Target, the copper chaperone CopZ from Thermincola: MTSTIFTVEGVACQHCKKAVEMALQTLEGVKNASLNLEAKTVDIEFDPRITNEQRLKDAIKDAGYAVK

Starting design, a 94-residue minibinder: SPLSNKELIKIAERHVDAVLEEGEEIDEAIEKFNRELGGEMEEEVREKLKKLARKIVETPKEKKEEIRKEVIEEMKKMPNDGATLFLILLMKKQ

Predicted complex (target, then binder):
Amino acid sequence: MTSTIFTVEGVACQHCKKAVEMALQTLEGVKNASLNLEAKTVDIEFDPRITNEQRLKDAIKDAGYAVK
Amino acid sequence: SPLSNKELIKIAERHVDAVLEEGEEIDEAIEKFNRELGGEMEEEVREKLKKLARKIVETPKEKKEEIRKEVIEEMKKMPNDGATLFLILLMKKQ
Repeated sequence: MTSTIFTVEGVACQHCKKAVEMALQTLEGVKNASLNLEAKTVDIEFDPRITNEQRLKDAIKDAGYAVK
Repeated sequence: SPLSNKELIKIAERHVDAVLEEGEEIDEAIEKFNRELGGEMEEEVREKLKKLARKIVETPKEKKEEIRKEVIEEMKKMPNDGATLFLILLMKKQ
């Protein structure tokens, strides 16, 4: 397991936070995803043998949010 | 207490898989999904979810990005975690 933090643009409400977290949690290899609305950051714990940072970013983008 | 994200994902995946892999009718799968969630989705939400889900499934691959943008816009107007999750999984798995 490793972790990373991304800055996510366009998140302003609890529903947006949940959408990003759920999109990441549907990915194989993601153990946890926690978005901080005030900081606009998502902290992700994942298995680097199964997924990678680019796939995490792609999942956020595919849910309709920009990664900085 | 509300369902954990992991429990909600497991339930949603089962019903999405029933549509995509087993050929279950979209509308019926969504009604079963809602009942398994405890019936928490209002009729307006369920009808919108059915409409968007049909659009995703019926759209040819070459138009998938256009439909994704439309679905994302509508998801943001629909503050329901179960419905949003169903659509995310449907777009991801097909």

The site on CopZ comprises the helical residues H15, K18, A19, E21, M22, A23, Q25, T26, D62 and A63, plus the loop residues G64 and Y65. The binder faces it with helices 1, 4 and 5. Every structure and binding effect here is computed, and none is measured. Substitutions are always in the binder, and each design is compared with the parent sequence, the best one so far.

## Design 1: N5L

Problem: What is the verdict on N5L, in helix 1: tighter, looser or unchanged binding?

Solution: Looser, by prediction. N5 hydrogen-bonds to target K18 and Q25. Leucine rests against target M22 and Q25, but its side chain cannot form hydrogen bonds, and the packing apparently does not compensate.

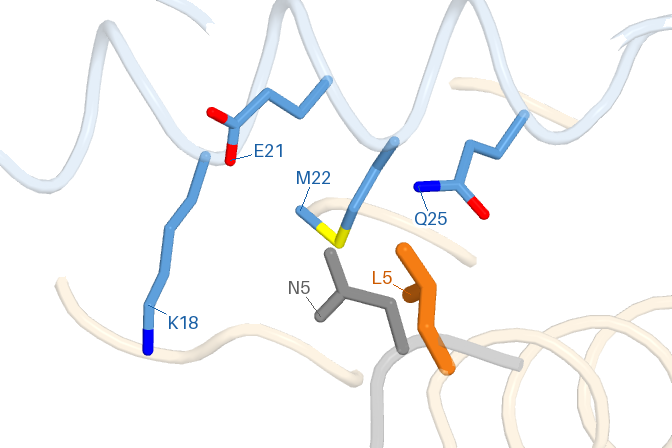
N5L near target K18, E21, M22 and Q25, with the old side chain gray, the new one orange and target residues blue. The close-ups each come from a single predicted structure, whose polar contacts are dashed; some don't hold up in repeat predictions, and the text doesn't count them.

## Design 2: N5H

Problem: After N5H, how well does the binder bind?

Solution: Much less well, the prediction says. Histidine packs against target M22 and Q25 and keeps the hydrogen bond to Q25, but loses the one to K18. Elsewhere, binder R68 gains a salt bridge to target D62, while binder I72 leaves target A63. Polarity alone seems insufficient at position 5.

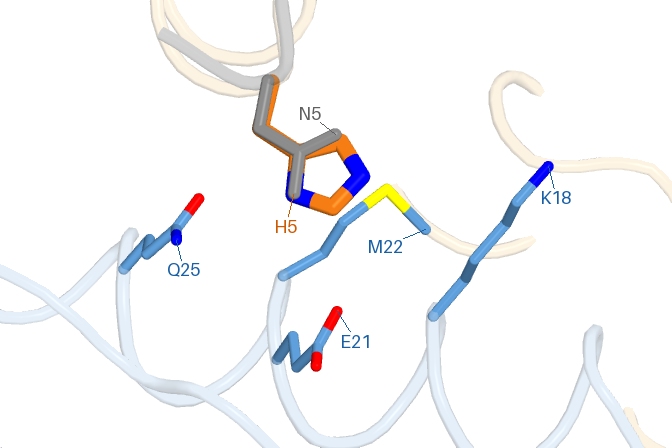
N5H with target K18, E21, M22 and Q25.

## Design 3: N5S

Problem: If N5S were built, would it beat the parent sequence?

Solution: Probably not; it is predicted to fall short. Serine only grazes target Q25. All three replacements lose the bond to target K18, suggesting that asparagine's reach and amide geometry suit this spot. N5 stays.

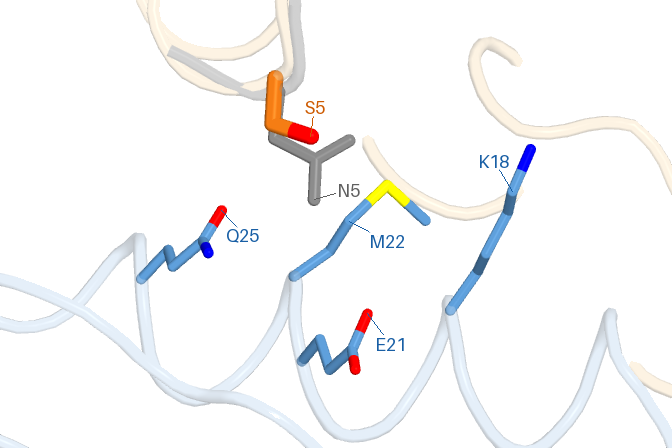
N5S with target K18, E21, M22 and Q25.

## Design 4: R68Y

Problem: Does R68Y, in helix 4, favor or disfavor complex formation?

Solution: Neither; predicted binding is about the same. Arginine lies against target D62, whereas tyrosine finds no lasting contact, and binder I72 slips off target A63 and G64. The contacts do not explain why this costs so little. R68 stays.

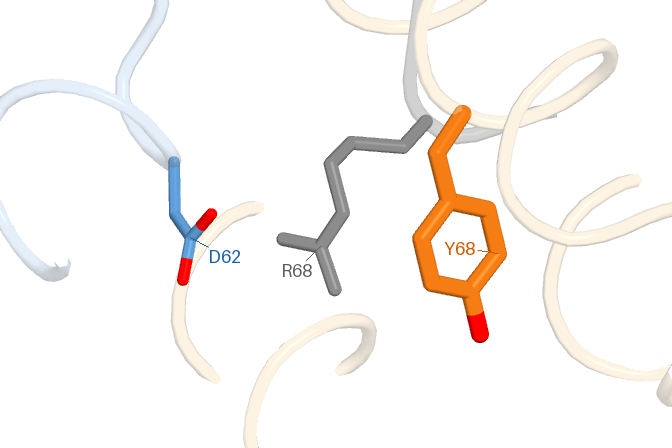
R68Y with target D62.

## Design 5: P79G

Problem: Does P79G, in the loop before helix 5, impair binding?

Solution: No, it improves predicted binding. Proline and glycine both merely brush target H15, so the contacts offer no clear reason. Glycine may free the backbone to settle more comfortably. This design becomes the parent sequence.

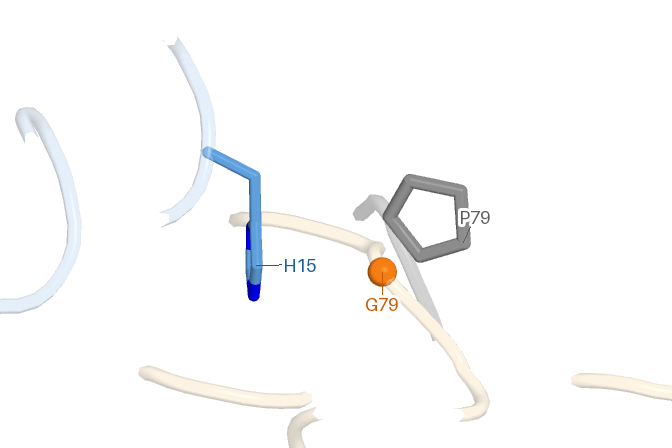
P79G with target H15.

## Design 6: R68K and L89V

Problem: Do R68K and L89V, in helices 4 and 5, make binding tighter, looser or no different?

Solution: Far looser, as modelled. In the parent sequence, R68 meets target D62 and L89 meets target T26. The new complex cannot be placed reliably, so its contacts are unknown and neither substitution can be singled out. Both are dropped.

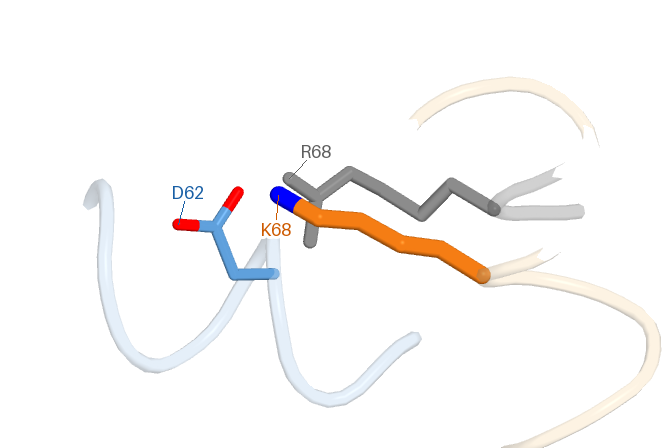
R68K with target D62.

## Design 7: I72M

Problem: How does the binder fare after I72M, in helix 4?

Solution: It is expected to bind less well. Isoleucine covers target A63 and G64. Methionine also reaches target D62, with which binder R68 gains a salt bridge. These additions do not explain the decline; perhaps a stiffer, branched side chain fits those small residues better. I72 stays.

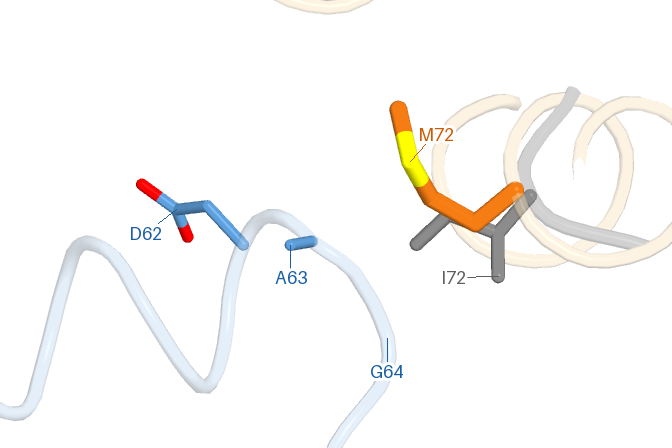
I72M with target D62, A63 and G64.

## Design 8: M75Y and K92S

Problem: Would a design with M75Y in helix 4 and K92S in helix 5 outdo the parent sequence?

Solution: Most likely yes, by prediction. Methionine hardly reaches target H15 and A63, while tyrosine hydrogen-bonds to the A63 backbone. Serine gives up lysine's bond to the backbone of target T26. The new bond is a plausible source of the gain, but the substitutions are not tested separately. Both enter the parent sequence.

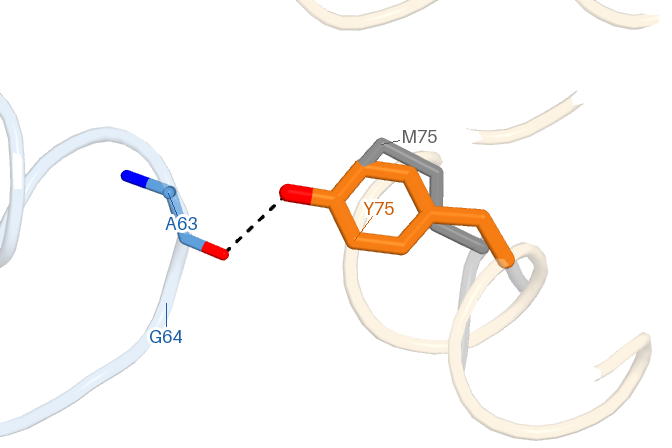
M75Y with target A63 and G64.

## Design 9: L8T

Problem: Is complex formation helped or hindered by L8T, in helix 1?

Solution: Hindered, in the model. Leucine skims target M22, and threonine has no stable contact. So slight a contact explains little, though a polar, beta-branched residue may also support the helix less well. L8 stays.

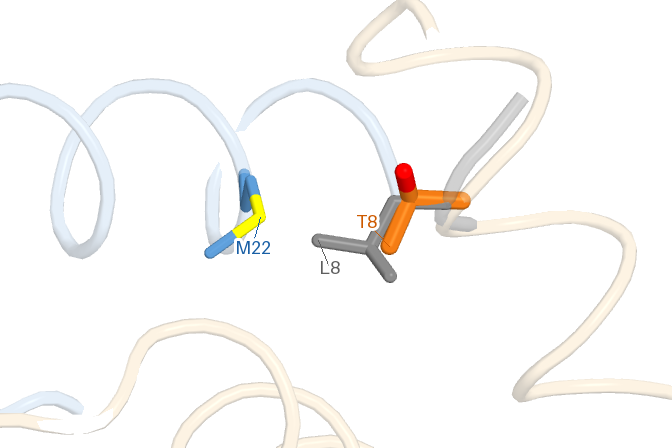
L8T with target M22.

## Design 10: I9V and D81P

Problem: Do I9V in helix 1 and D81P in helix 5 harm binding?

Solution: Yes, predicted binding suffers. Valine keeps isoleucine's packing against target Q25 and T26. Proline still meets target K18 and lies against H15, but lacks aspartate's hydrogen bond to H15. Binder G79 also loses its backbone bond to that histidine, although binder T84 gains a bond to it, and binder N5 releases target Q25. The pair is dropped, with blame unresolved.

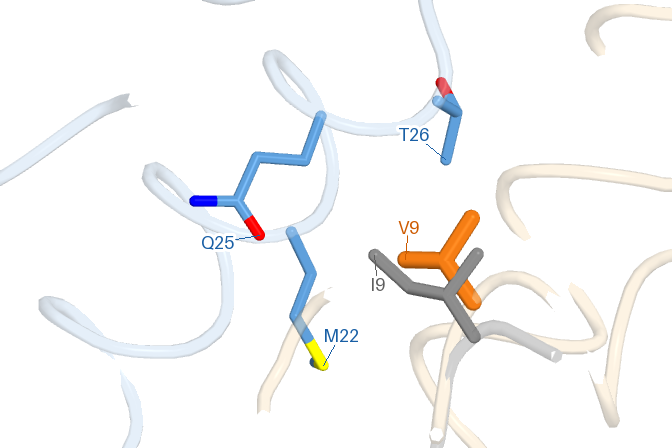
I9V with target M22, Q25 and T26.

## Design 11: D81P and G82Y

Problem: With D81P and G82Y together in helix 5, is binding tighter, looser or the same?

Solution: Much looser, by prediction. Proline again forfeits the hydrogen bond to target H15. Tyrosine reaches target K18, where glycine had no steady partner. Helix 4 also trades contacts: binder R68 leaves target D62 and I72 leaves A63, while Y75 gains contacts with both. Neither substitution is kept.

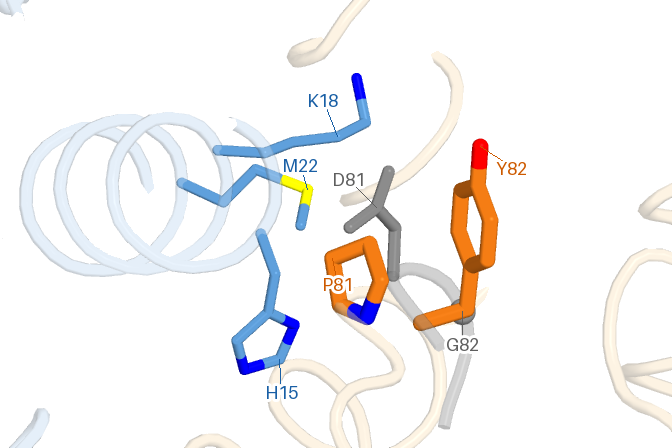
D81P and G82Y with target H15, K18 and M22.

## Design 12: I72R and D81Q

Problem: After I72R and D81Q, how strong is binding?

Solution: The model makes it far weaker. Arginine retains isoleucine's contacts and adds packing and a backbone hydrogen bond at target D62, but binder R68 loses those same interactions. Glutamine stays against target K18 without bonding to H15, and also removes a negative charge beside that lysine. Either substitution could be responsible, and both are dropped.

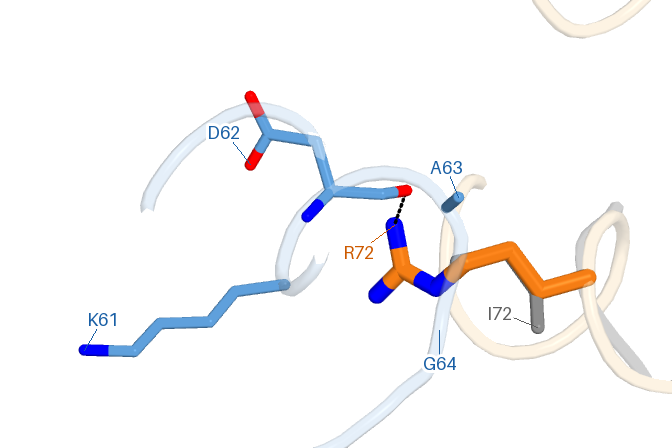
I72R with target K61, D62, A63 and G64.

## Design 13: I9V and Y75Q

Problem: Would a variant carrying I9V and Y75Q surpass the parent sequence?

Solution: Probably not; it is predicted to fall far short. Valine holds target T26 but loses Q25. Glutamine only brushes target H15 and A63, without tyrosine's backbone hydrogen bond. Binder N5 and R68 also lose bonds to target Q25 and D62, respectively. The parent sequence stands.

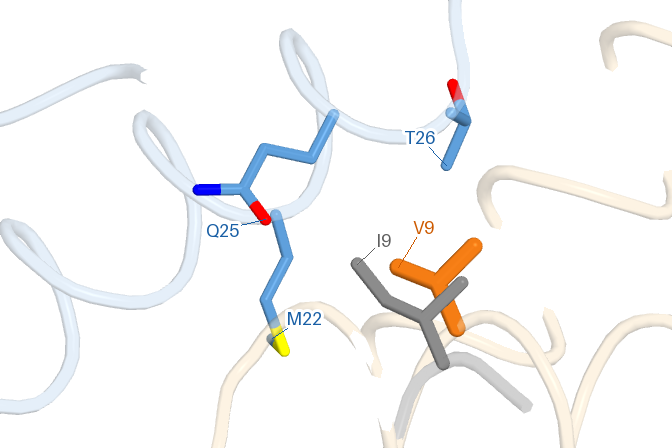
I9V with target M22, Q25 and T26.

## Design 14: I9V

Problem: Does I9V alone favor or disfavor the complex?

Solution: Neither; computed binding hardly changes. Valine preserves the packing against target Q25 and T26. Binder L8 gains contact with target M22, while N5 loses its bond to target Q25. This tolerance points to D81P in design 10 and Y75Q in design 13 as the likelier causes of those losses. I9 stays.

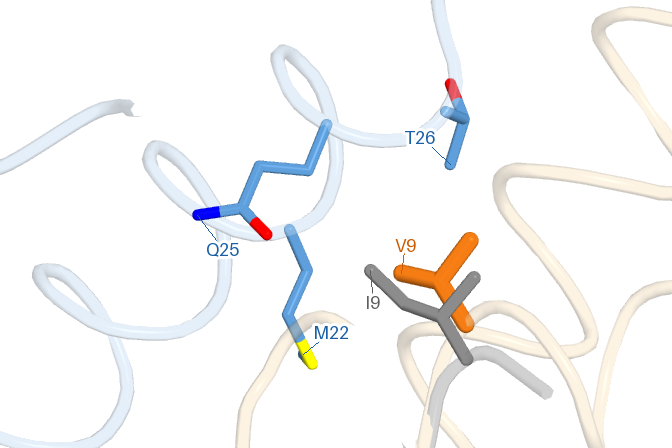
I9V with target M22, Q25 and T26.

## Design 15: L89Y

Problem: Does L89Y, in helix 5, weaken binding?

Solution: Yes, severely, according to the prediction. Leucine sits against target T26, and tyrosine has no lasting contact. At target H15, binder T84 gains a hydrogen bond while G79 loses its own, and binder N5 leaves target M22. The ring may be too bulky for leucine's place. L89 stays.

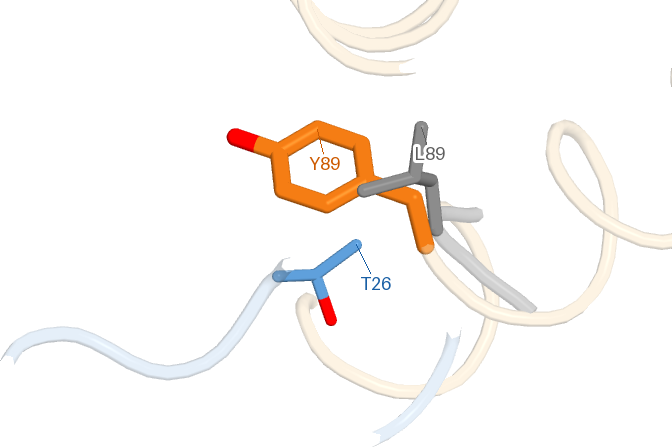
L89Y with target T26.

## Design 16: E21K

Problem: Tighter, looser or the same: what does E21K, in the binder's helix 1, do?

Solution: Predicted binding is about the same. Neither glutamate nor lysine steadily touches the target, which probably explains why reversing the charge matters so little. The substitution is not kept.

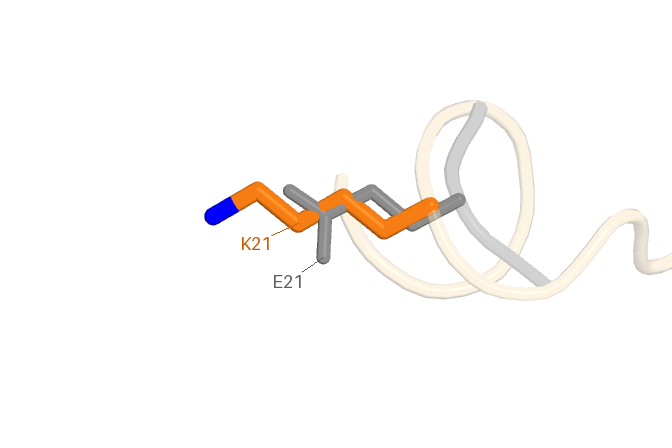
E21K, with no target residue close enough to draw.

## Design 17: G82Y

Problem: How well does the binder bind with G82Y alone?

Solution: About as well as before, by prediction. Neither residue makes a steady target contact, though binder N5 loses its packing against target M22. The large loss in design 11 therefore seems to come from D81P or from the combination. G82 stays.

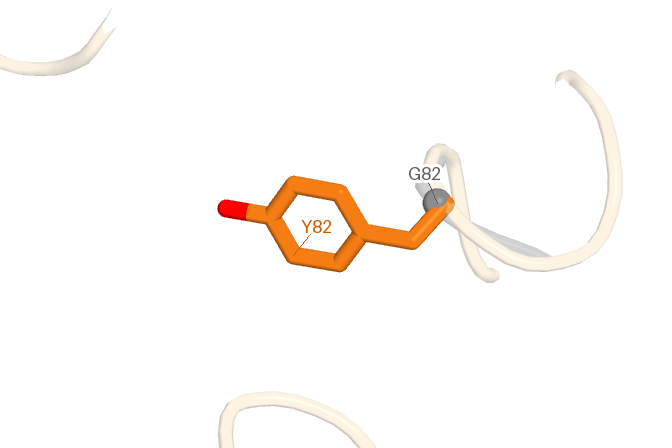
G82Y, with no target residue near enough to show.

## Design 18: L8T and D81P

Problem: Would L8T with D81P beat the parent sequence?

Solution: Probably not; predicted binding is far weaker. Threonine now packs against the target M22 that leucine only skims. Proline rests against target H15 and K18 without aspartate's hydrogen bond, and binder N5 loses its bond to K18. L8T is already unfavorable alone, and proline may add to the cost. Both are dropped.

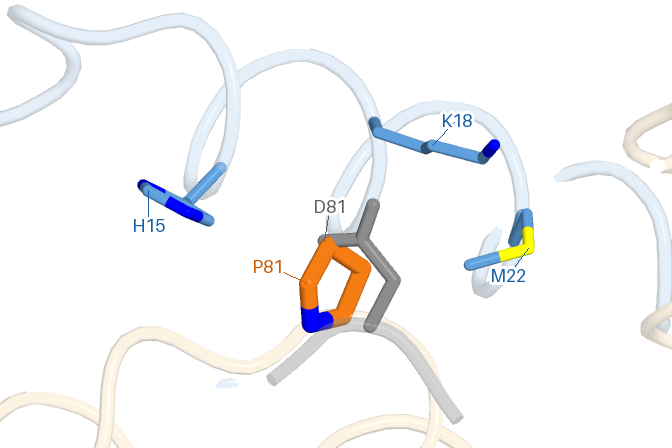
D81P with target H15, K18 and M22.

## What CopZ wants from a binder

The best design is design 8, carrying M75Y, P79G and K92S. Its interface is modelled with confidence, and it is predicted to bind far better than the starting design.

Final sequence: SPLSNKELIKIAERHVDAVLEEGEEIDEAIEKFNRELGGEMEEEVREKLKKLARKIVETPKEKKEEIRKEVIEEYKKMGNDGATLFLILLMSKQ

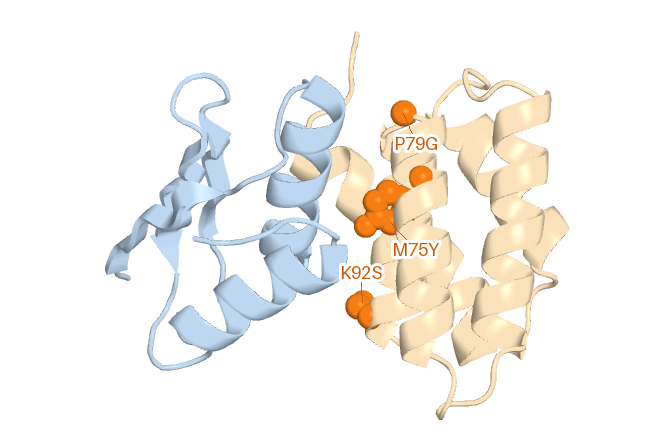
The final complex, with the target pale blue, the binder pale orange and side chains that differ from the start as orange spheres.

The predictions favor well-placed polar groups around a compact hydrophobic patch. In helix 1, they favor asparagine at position 5, which in the final model hydrogen-bonds to target K18, E21 and Q25. Position 9 takes isoleucine or valine against target Q25 and T26, and position 8 prefers leucine to threonine.

In helix 4, they favor I72 over target A63 and G64, and tyrosine at 75, bonded to the A63 backbone. Binder R68 bonds to the backbone of target D62, though tyrosine there is tolerated in the starting design. Binder K76, never varied, engages target G64 and Y65.

At target H15, they favor glycine at binder position 79 and aspartate at 81. Every design replacing D81 fares worse, although each carries a second substitution. Binder L85, I88 and L89 complete the patch against target M22, A23 and T26, with only L89 tested.

The predictions argue against trading hydrogen bonds at positions 5, 75 and 81 for mere contact, lengthening the side chain at 72, or placing tyrosine at 89. The substitutions tried alone at binder positions 21 and 82, which have no steady target partner, bring no predicted benefit.